# Side-chain swaps in an antibody Fv against a DapH/DapD/GlmU-related protein

The target was a DapH/DapD/GlmU-related protein from Actinomycetota.

Target sequence: MTSASIICRSKIIIGSRVLLGAGVIISDNPAHPIDAIPRRYLQPPRSSPSDHIVIEDDVFLGARVVVLPGVTIGAGSVIGAGSIVSASIPAGVVAAGVPAKTLRSLRSETEGLS

Starting Fv, numbered sequentially along each chain: VH: EVQLVQSGAEVKKPGASVKVSCKASGYTFTNSFFSWVRQAPGQRLEWMGYILSIRDLIKYNEKFTGRVTITRDTSASTAYMELSSLRSEDTAVYYCARGPDLGGENPGVALEYWGQGTLVTVSS VL: DIQMTQSPSSLSASVGDRVTITCRASQDVNDVLNWYQQKPGKAPKLLLYYADTLQSGVPSRFSGSGSGTDYTLTISSLQPEDFATYFCQQGYKDPDTFGGGTKVEIK

Backbone model:
Amino acid sequence: MTSASIICRSKIIIGSRVLLGAGVIISDNPAHPIDAIPRRYLQPPRSSPSDHIVIEDDVFLGARVVVLPGVTIGAGSVIGAGSIVSASIPAGVVAAGVPAKTLRSLRSETEGLS
Amino acid sequence: EVQLVQSGAEVKKPGASVKVSCKASGYTFTNSFFSWVRQAPGQRLEWMGYILSIRDLIKYNEKFTGRVTITRDTSASTAYMELSSLRSEDTAVYYCARGPDLGGENPGVALEYWGQGTLVTVSS
Amino acid sequence: DIQMTQSPSSLSASVGDRVTITCRASQDVNDVLNWYQQKPGKAPKLLLYYADTLQSGVPSRFSGSGSGTDYTLTISSLQPEDFATYFCQQGYKDPDTFGGGTKVEIK
Repeated sequence: MTSASIICRSKIIIGSRVLLGAGVIISDNPAHPIDAIPRRYLQPPRSSPSDHIVIEDDVFLGARVVVLPGVTIGAGSVIGAGSIVSASIPAGVVAAGVPAKTLRSLRSETEGLS
Repeated sequence: EVQLVQSGAEVKKPGASVKVSCKASGYTFTNSFFSWVRQAPGQRLEWMGYILSIRDLIKYNEKFTGRVTITRDTSASTAYMELSSLRSEDTAVYYCARGPDLGGENPGVALEYWGQGTLVTVSS
Repeated sequence: DIQMTQSPSSLSASVGDRVTITCRASQDVNDVLNWYQQKPGKAPKLLLYYADTLQSGVPSRFSGSGSGTDYTLTISSLQPEDFATYFCQQGYKDPDTFGGGTKVEIK
């Protein structure tokens, strides 16, 4: 099974106990994944702190999930296989789709103090 | 083809327990919500709890705290719901139900597949 | 718990009529709002999920709309097989909660 790919130009933080499905791609490079090296300009692509990716503790990324630049995935969240995560995901949710959307909270109301 | 087949109807006395089984075929328990829902005669559906195996998560409706236990036997592809300290108001049809596989596009947390239901009658 | 209030509780309509059923949540459910059809003696059948997404195999005369706390199921042209009870359900926060149902009777 194809392993996960991490394509880091600036900063990718992955917390403890994170599970990555086969074929997961995590890239903080805003360029298309196959064009990460500019051919005509001989300049490295720019990066910025806004492109950083954070995957917090206990996150599960299903097979073939793609995480795009600037995304934070909150602790304990589950991302369904085949999803494209283009916006940050709150902690403790199930999210999925292209683009990924929050589908359900995993916290009970008696446990979810603000 | 996903099928959920439940154990047969039961008649119980107040104070007893009931354990309803739900055997799944064409499905594994790993990537979907697997839920128990009941419906008393003429009443709305009432969620009892779920298991989400990919996260080792079991959640109960607190209305039933201390009375409901959801378990599974992955090797037998069977889930169980046990309700103890039965009362006459627990008379209902009990359903197992499963959501879509979370691996697809836009996998909902809705209940896509349902068992046929198990009538539990609590009477003295 | 998030209370789900459905209206009307029942209605009678003729074949071909447009039918609208509403569902109000006591708080925002982030579009995690599902609709089911239930015929007597049968398990519920999923019609729509995530507010407006049609389940595979469900006729296109069924549609959903709404956001936040207010959601609507529409049957654009009622058919004889559509007489049933319809339920909304939020799946956003535990416990999942269901509306009280709307019984649709064919005149």

Every structure and binding effect described here was predicted by computer, not measured.

## Heavy-chain p.Phe33Glu + light-chain p.Lys93Tyr

In the starting design, the first template, heavy-chain Phe33 (CDR-H1) lay against target Val94, Arg104 and Leu106, while light-chain Lys93 (CDR-L3) had no steady partner. Computed binding went down. The mutant could not be placed reliably. Burying a charge where a ring had been may have been costly, but neither swap was tested alone.

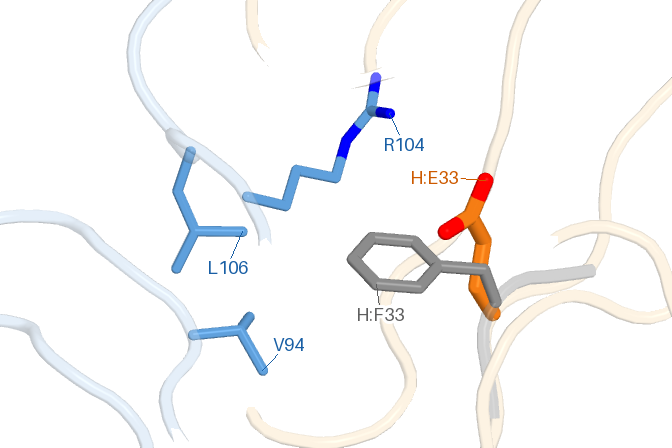
Heavy-chain p.Phe33Glu overlaid on the template's pose near target Val94, Arg104 and Leu106, with the old side chain gray, the new one orange and target residues blue. Here and below, any dashes link polar atoms that lie close in one sampled model; a bond that most other predictions lack is treated as absent in the text.

## Heavy-chain p.Leu57Lys

Heavy-chain Leu57 (CDR-H2) rested against target Leu106. With lysine there, computed binding fell sharply and the pose became uncertain. A charged side chain probably suited this nonpolar contact poorly, especially with target Arg104 and Arg107 close in sequence.

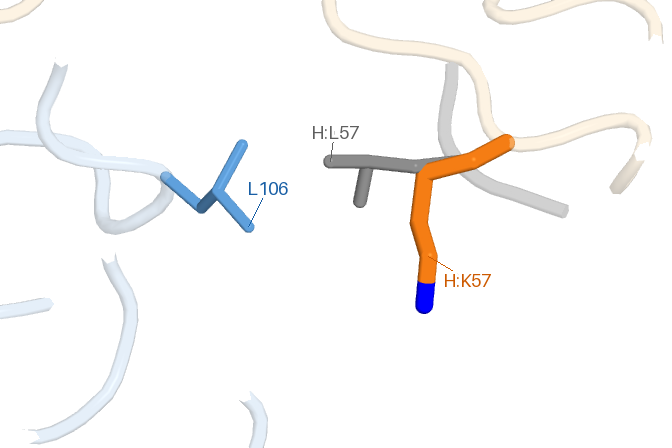
Heavy-chain p.Leu57Lys beside target Leu106, overlaid on the template's pose.

## Heavy-chain p.Pro107Ala + light-chain p.Gly91Ser + p.Asp94Ala

Heavy-chain Pro107 (CDR-H3) touched target Ala96. In CDR-L3, light-chain Gly91 hydrogen-bonded through its backbone to target Arg104, and Asp94 formed a salt bridge with the same arginine. The mutant lost computed binding. With no dependable pose and three contacts altered together, the cause stayed open.

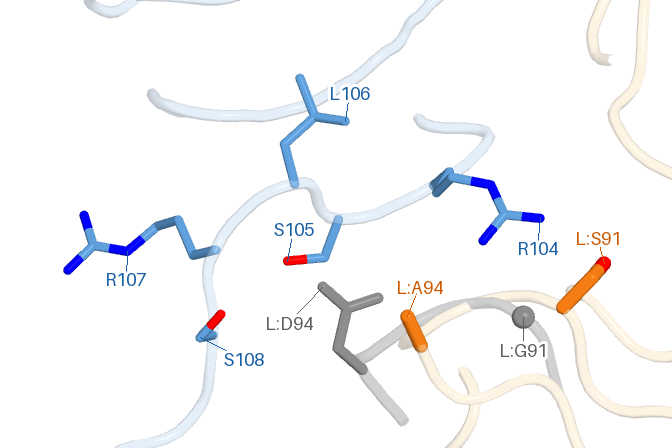
Light-chain p.Asp94Ala and p.Gly91Ser near target Arg104 to Ser108.

## Heavy-chain p.Phe33Asp + light-chain p.Asp94Gly + p.Asp96Thr

All three original residues met target Arg104, heavy-chain Phe33 with its ring and the light-chain aspartates through salt bridges. Computed binding dropped steeply. No trustworthy pose emerged, plausibly because the arginine lost its aromatic neighbor and both countercharges at once.

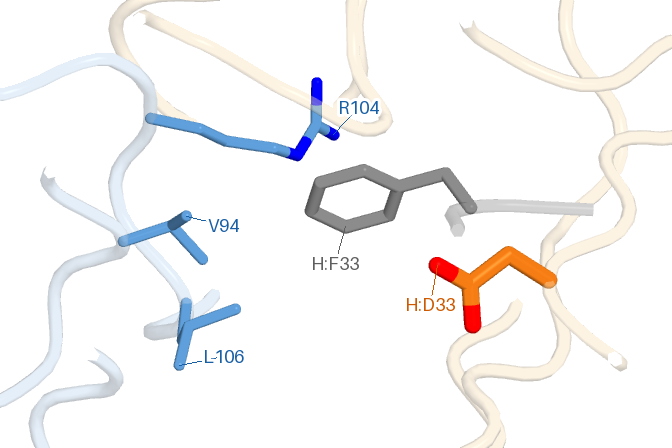
Heavy-chain p.Phe33Asp overlaid on the template's pose, with target Val94, Arg104 and Leu106.

## Heavy-chain p.Arg55Ile + light-chain p.Val32Leu + p.Lys93Phe

Heavy-chain Arg55 (CDR-H2) hydrogen-bonded to the backbone of target Asp58 and Gly76 and leaned on Gly76 and Val78. Light-chain Val32 (CDR-L1) touched target Leu103, and Lys93 was free. Together the swaps lowered computed binding. The placement was unreliable, so no contacts were available to explain the loss.

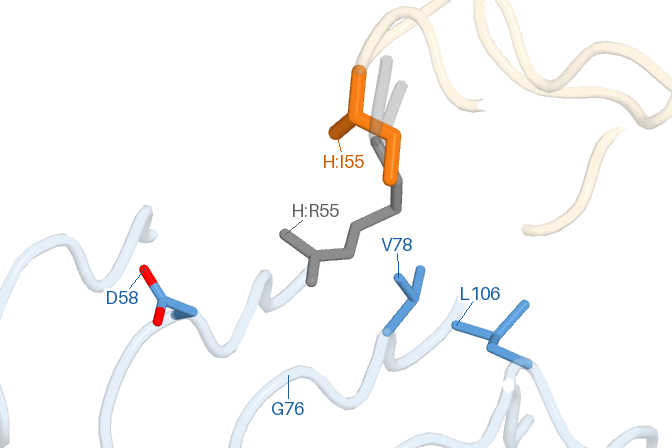
Heavy-chain p.Arg55Ile overlaid on the template's pose, with target Asp58, Gly76, Val78 and Leu106.

## Heavy-chain p.Phe33Glu + light-chain p.Asp94Ala

This mutant replaced the heavy-chain ring beside target Val94, Arg104 and Leu106, along with one light-chain salt bridge to Arg104. Computed binding declined. The pose was again unresolved, though the swap shared with the first mutant cast suspicion on heavy-chain Glu33.

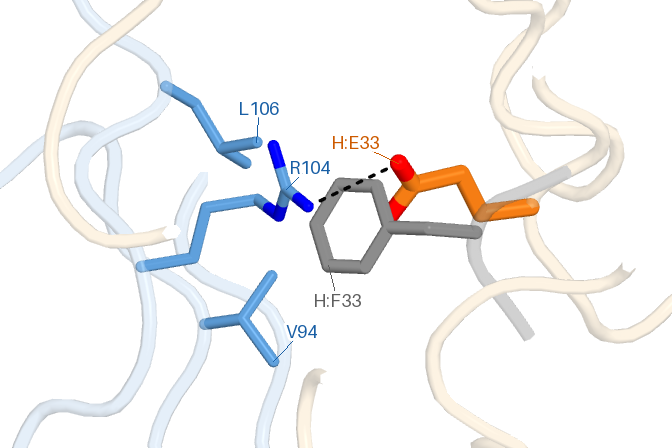
Heavy-chain p.Phe33Glu among target Val94, Arg104 and Leu106.

## Heavy-chain p.Pro107Phe

Heavy-chain Pro107 sat against the small strand residue Ala96 of the target. Phenylalanine brought a large fall in computed binding and left no credible pose. Its bulk may not have fitted, and losing proline's rigid ring may also have loosened CDR-H3.

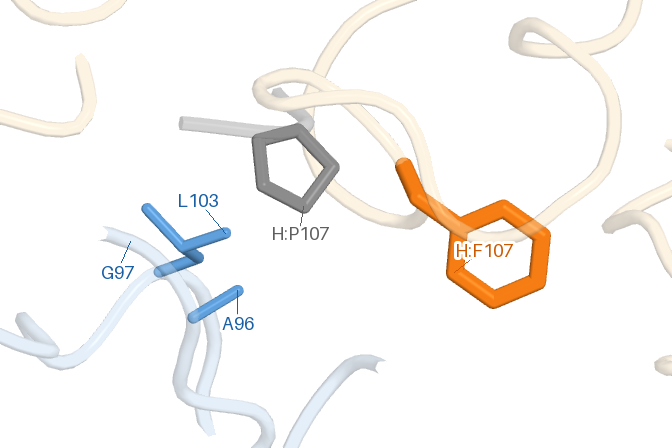
Heavy-chain p.Pro107Phe overlaid on the template's pose, with target Ala96, Gly97 and Leu103.

## Heavy-chain p.Arg55Ile + light-chain p.Lys93Tyr

Heavy-chain Arg55 reached target Asp58, Gly76 and Val78, whereas light-chain Lys93 held nothing steadily. Computed binding went up, and this mutant became the template.

Heavy-chain Ile55 nestled against target Phe60 and Val78, and light-chain Tyr93 lay along target Ser105 and Glu109. Neighboring light-chain Tyr92 gained contact with target Thr102, Leu103 and Arg104, although heavy-chain Phe33 and Leu57 lost Leu106. Better nonpolar packing at two separate spots probably outweighed the lost hydrogen bonds, but the credit could not be divided. Both swaps had already appeared in poorer mutants, a reminder that a combination says little about each member.

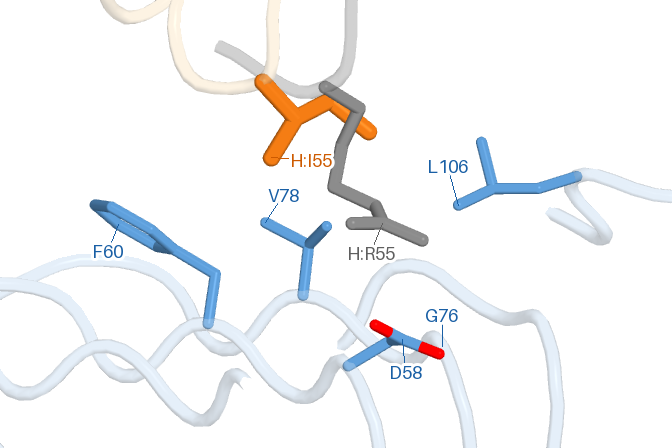
Heavy-chain p.Arg55Ile with target Asp58, Phe60, Gly76, Val78 and Leu106.

## Heavy-chain p.Leu52Asn + light-chain p.Asp94Ile

Heavy-chain Leu52 (CDR-H2) only grazed target Val94, and light-chain Asp94 still paired with target Arg104. There was a heavy loss of computed binding. The mutant had no well-defined pose. Asparagine may have unsettled CDR-H2, or branched isoleucine may have crowded the interface.

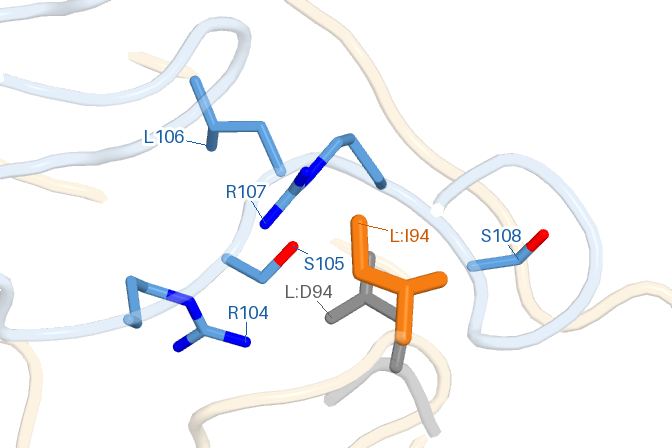
Light-chain p.Asp94Ile near target Arg104 to Ser108.

## Light-chain p.Asp94Ala

Here the salt bridge from light-chain Asp94 to target Arg104 was removed on its own. Computed binding rose, and the swap joined the template.

Alanine merely brushed target Arg107, Ser108 and Glu109, so new contacts hardly explained the gain. With light-chain Asp96 available to Arg104, a second acid may have been redundant, costly to strip of water, or uncomfortably near target Glu109. A salt bridge does not always repay its cost.

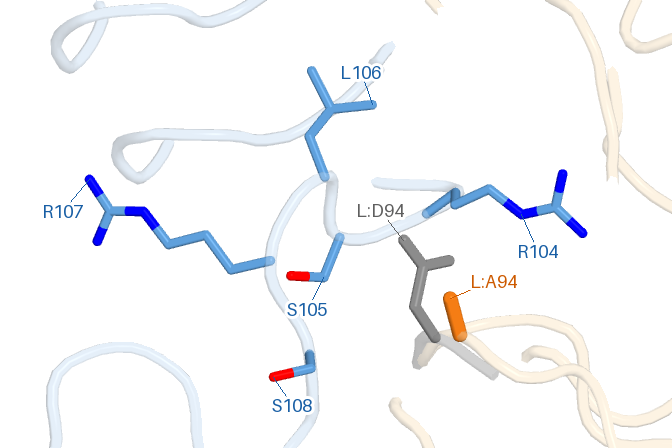
Light-chain p.Asp94Ala near target Arg104 to Ser108.

## Heavy-chain p.Ser53Asp + p.Leu111Phe + light-chain p.Gly91Ser

Neither heavy-chain Ser53 (CDR-H2) nor Leu111 (CDR-H3) touched the target steadily, while light-chain Gly91 made its backbone hydrogen bond to target Arg104. Computed binding increased, and all three swaps were carried forward.

Light-chain Ser91 kept that bond, and the new heavy-chain residues stayed clear of the target. The contacts did not account for the result. Steadier loops were one possibility, but no single swap could be credited.

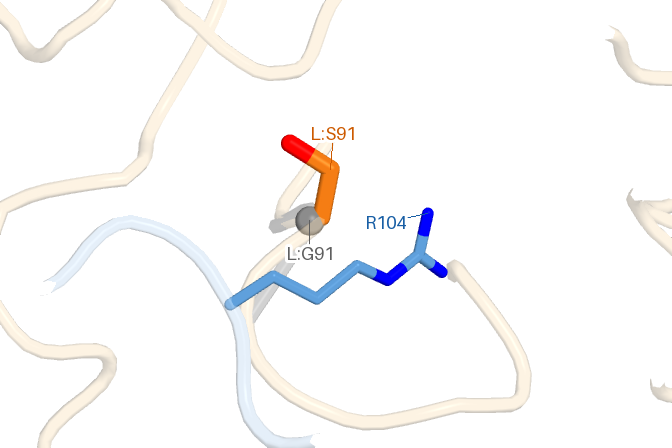
Light-chain p.Gly91Ser beside target Arg104.

## Heavy-chain p.Phe33Glu + p.Pro107Ala

In this template, heavy-chain Phe33 covered target Val94 and Arg104, and Pro107 met target Ala96. The pair sent computed binding down.

Heavy-chain Glu33 formed a salt bridge with target Arg104 but gave up Val94, while Ala107 still reached Ala96. A few contacts appeared elsewhere, but heavy-chain Lys59 and light-chain Asn30 lost their hydrogen bonds to the backbone of target Leu106 and Thr102, respectively. The new charge pair apparently could not make up for these losses.

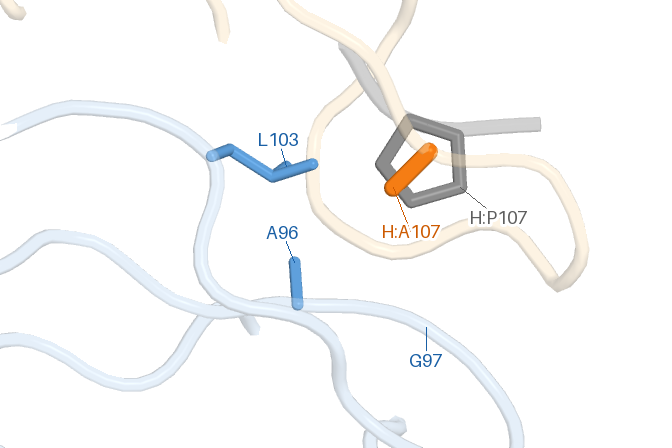
Heavy-chain p.Pro107Ala with target Ala96, Gly97 and Leu103.

## Heavy-chain p.Phe33Glu + p.Pro107Ala + light-chain p.Val29Ile

The same heavy-chain swaps, facing target Val94, Arg104 and Ala96, were joined by one at light-chain Val29 (CDR-L1), which had no steady target contact. Again computed binding fell below the template's.

Light-chain Ile29 found no partner, and heavy-chain Glu33 kept only the salt bridge. Heavy-chain Leu102 gained a backbone hydrogen bond to target Ala81, but Val109 came away from target Leu103 and Arg104, and light-chain Asn30 again lost its bond. Looser packing over the target strand was a likely cost.

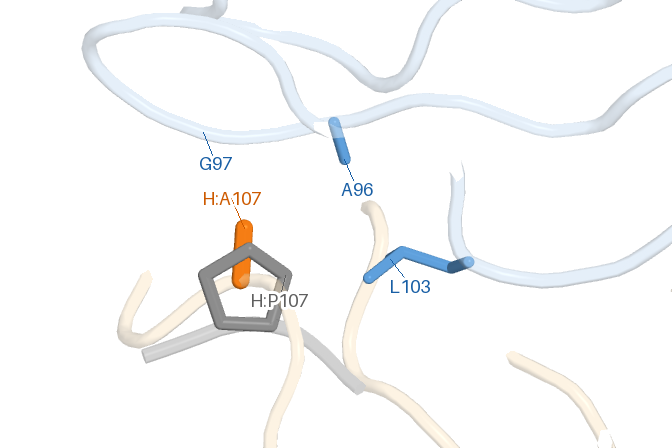
Heavy-chain p.Pro107Ala near target Ala96, Gly97 and Leu103.

## Heavy-chain p.Leu102Ser + light-chain p.Val32Tyr + p.Tyr93Thr

Heavy-chain Leu102 (CDR-H3) touched target Val94, light-chain Val32 touched Leu103, and light-chain Tyr93 spanned Ser105, Glu109 and Gly112. Computed binding plunged. No pose could be trusted, perhaps because two packing side chains shrank while a snug valine became much bulkier.

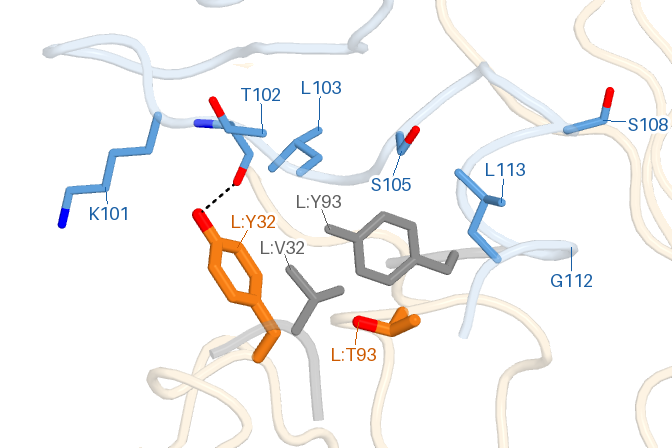
Light-chain p.Tyr93Thr and p.Val32Tyr with target Lys101, Thr102, Leu103, Ser105, Ser108, Gly112 and Leu113.

## Heavy-chain p.Phe33Glu + p.Glu112Gln

Heavy-chain Phe33 lay over target Val94 and Arg104, and Glu112 (CDR-H3) made no steady contact. The result was lower computed binding.

Heavy-chain Gln112 stayed out of contact, Glu33 again gained the salt bridge at the expense of target Val94, and light-chain Asn30 lost its bond to target Thr102. Though never tested alone, an acid at heavy-chain position 33 accompanied a decline every time, suggesting that this site preferred a ring able to cover both valine and arginine.

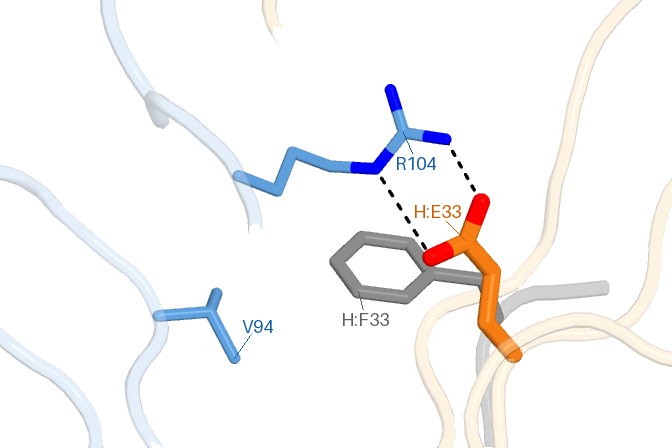
Heavy-chain p.Phe33Glu with target Val94 and Arg104.

## Light-chain p.Asn30Gly + p.Tyr50Gln

Light-chain Asn30 (CDR-L1) hydrogen-bonded to the backbone of target Thr102, and Tyr50 (CDR-L2) lay across target Lys101 and Leu103. Computed binding weakened. Glycine made no steady contact, and glutamine only skimmed the tyrosine's former partners, so the light chain probably had less hold on this strand.

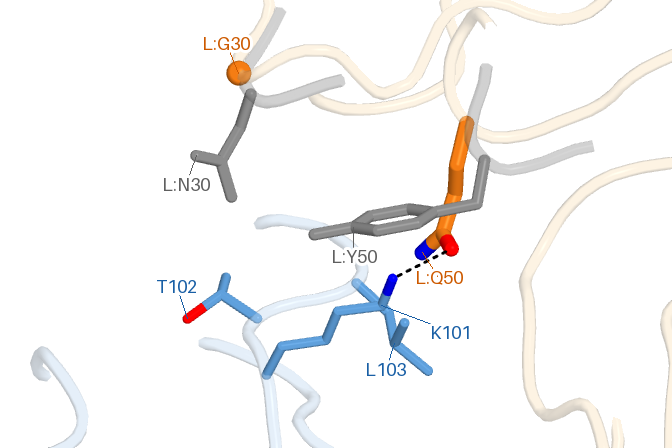
Light-chain p.Tyr50Gln and p.Asn30Gly with target Lys101, Thr102 and Leu103.

## Heavy-chain p.Ile55Arg + light-chain p.Ser91Val + p.Tyr93Lys

Heavy-chain Ile55 sat against target Phe60 and Val78. Light-chain Ser91 bonded to target Arg104, and Tyr93 covered Ser105, Glu109 and Gly112. Computed binding went down markedly.

The pose shifted. Heavy-chain Arg55 only hydrogen-bonded to the backbone of target Asp58, and light-chain Lys93 had no steady partner, though Val91 kept its backbone bond. Other contacts with target Thr102, Leu106 and Glu109 disappeared, and heavy-chain Glu62 approached the like-charged Glu109. This supported the value of the isoleucine and tyrosine pair, although valine may have added to the loss.

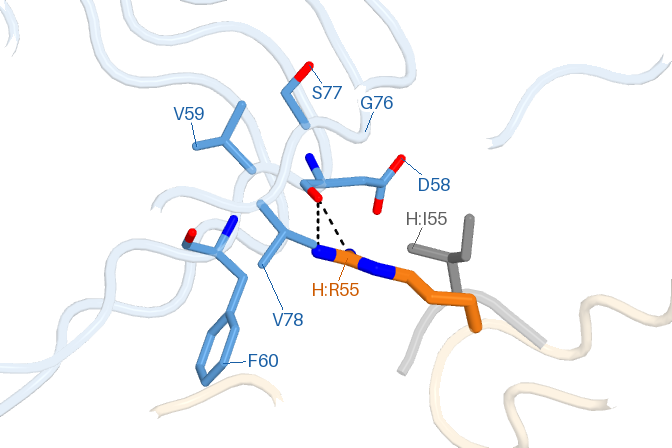
Heavy-chain p.Ile55Arg with target Asp58 to Phe60 and Gly76 to Val78, the old binder overlaid on the new pose.

## The final design

The best design carried heavy-chain p.Ser53Asp + p.Arg55Ile + p.Leu111Phe and light-chain p.Gly91Ser + p.Lys93Tyr + p.Asp94Ala. Its computed binding was far above that of the starting Fv, and its interface was predicted with moderate confidence.

Final Fv: VH: EVQLVQSGAEVKKPGASVKVSCKASGYTFTNSFFSWVRQAPGQRLEWMGYILDIIDLIKYNEKFTGRVTITRDTSASTAYMELSSLRSEDTAVYYCARGPDLGGENPGVAFEYWGQGTLVTVSS VL: DIQMTQSPSSLSASVGDRVTITCRASQDVNDVLNWYQQKPGKAPKLLLYYADTLQSGVPSRFSGSGSGTDYTLTISSLQPEDFATYFCQQSYYAPDTFGGGTKVEIK

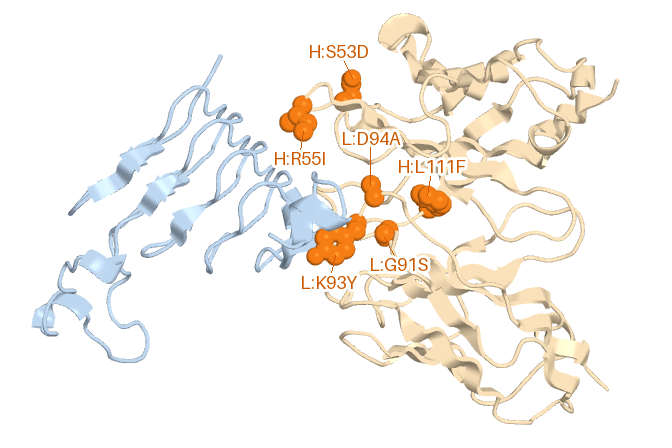
The final complex, with the target pale blue, the binder pale orange and side chains that differ from the start as orange spheres.

## What this target wants from a binder

The predictions favored close coverage of the target strand from Lys101 to Ser105. Its Arg104 was the hub, meeting heavy-chain Phe33, Tyr50 and Val109, the backbone of light-chain Ser91, and a single acid, light-chain Asp96. Light-chain Val32, Tyr50 and Tyr92 surrounded target Leu103, while light-chain Asn30 and heavy-chain Lys59 supplied hydrogen bonds to the target backbone.

Around that strand, the models favored nonpolar heavy-chain residues: Ile54 and Ile55 at the target's Phe60 and Val78 patch, Phe33 and Leu102 over Val94, and compact Pro107 at Ala96. On the light chain, they favored tyrosine at position 93, reaching toward the target helix, and alanine over aspartate at position 94.

Single swaps argued against lysine at heavy-chain position 57 and a bulky ring at 107. Less directly, combined swaps argued against an acid at heavy-chain position 33, stripping both light-chain acids from target Arg104, and trading the packing tyrosines for smaller or charged side chains. Overall, the predictions favored well-fitted nonpolar contact over extra charge pairs.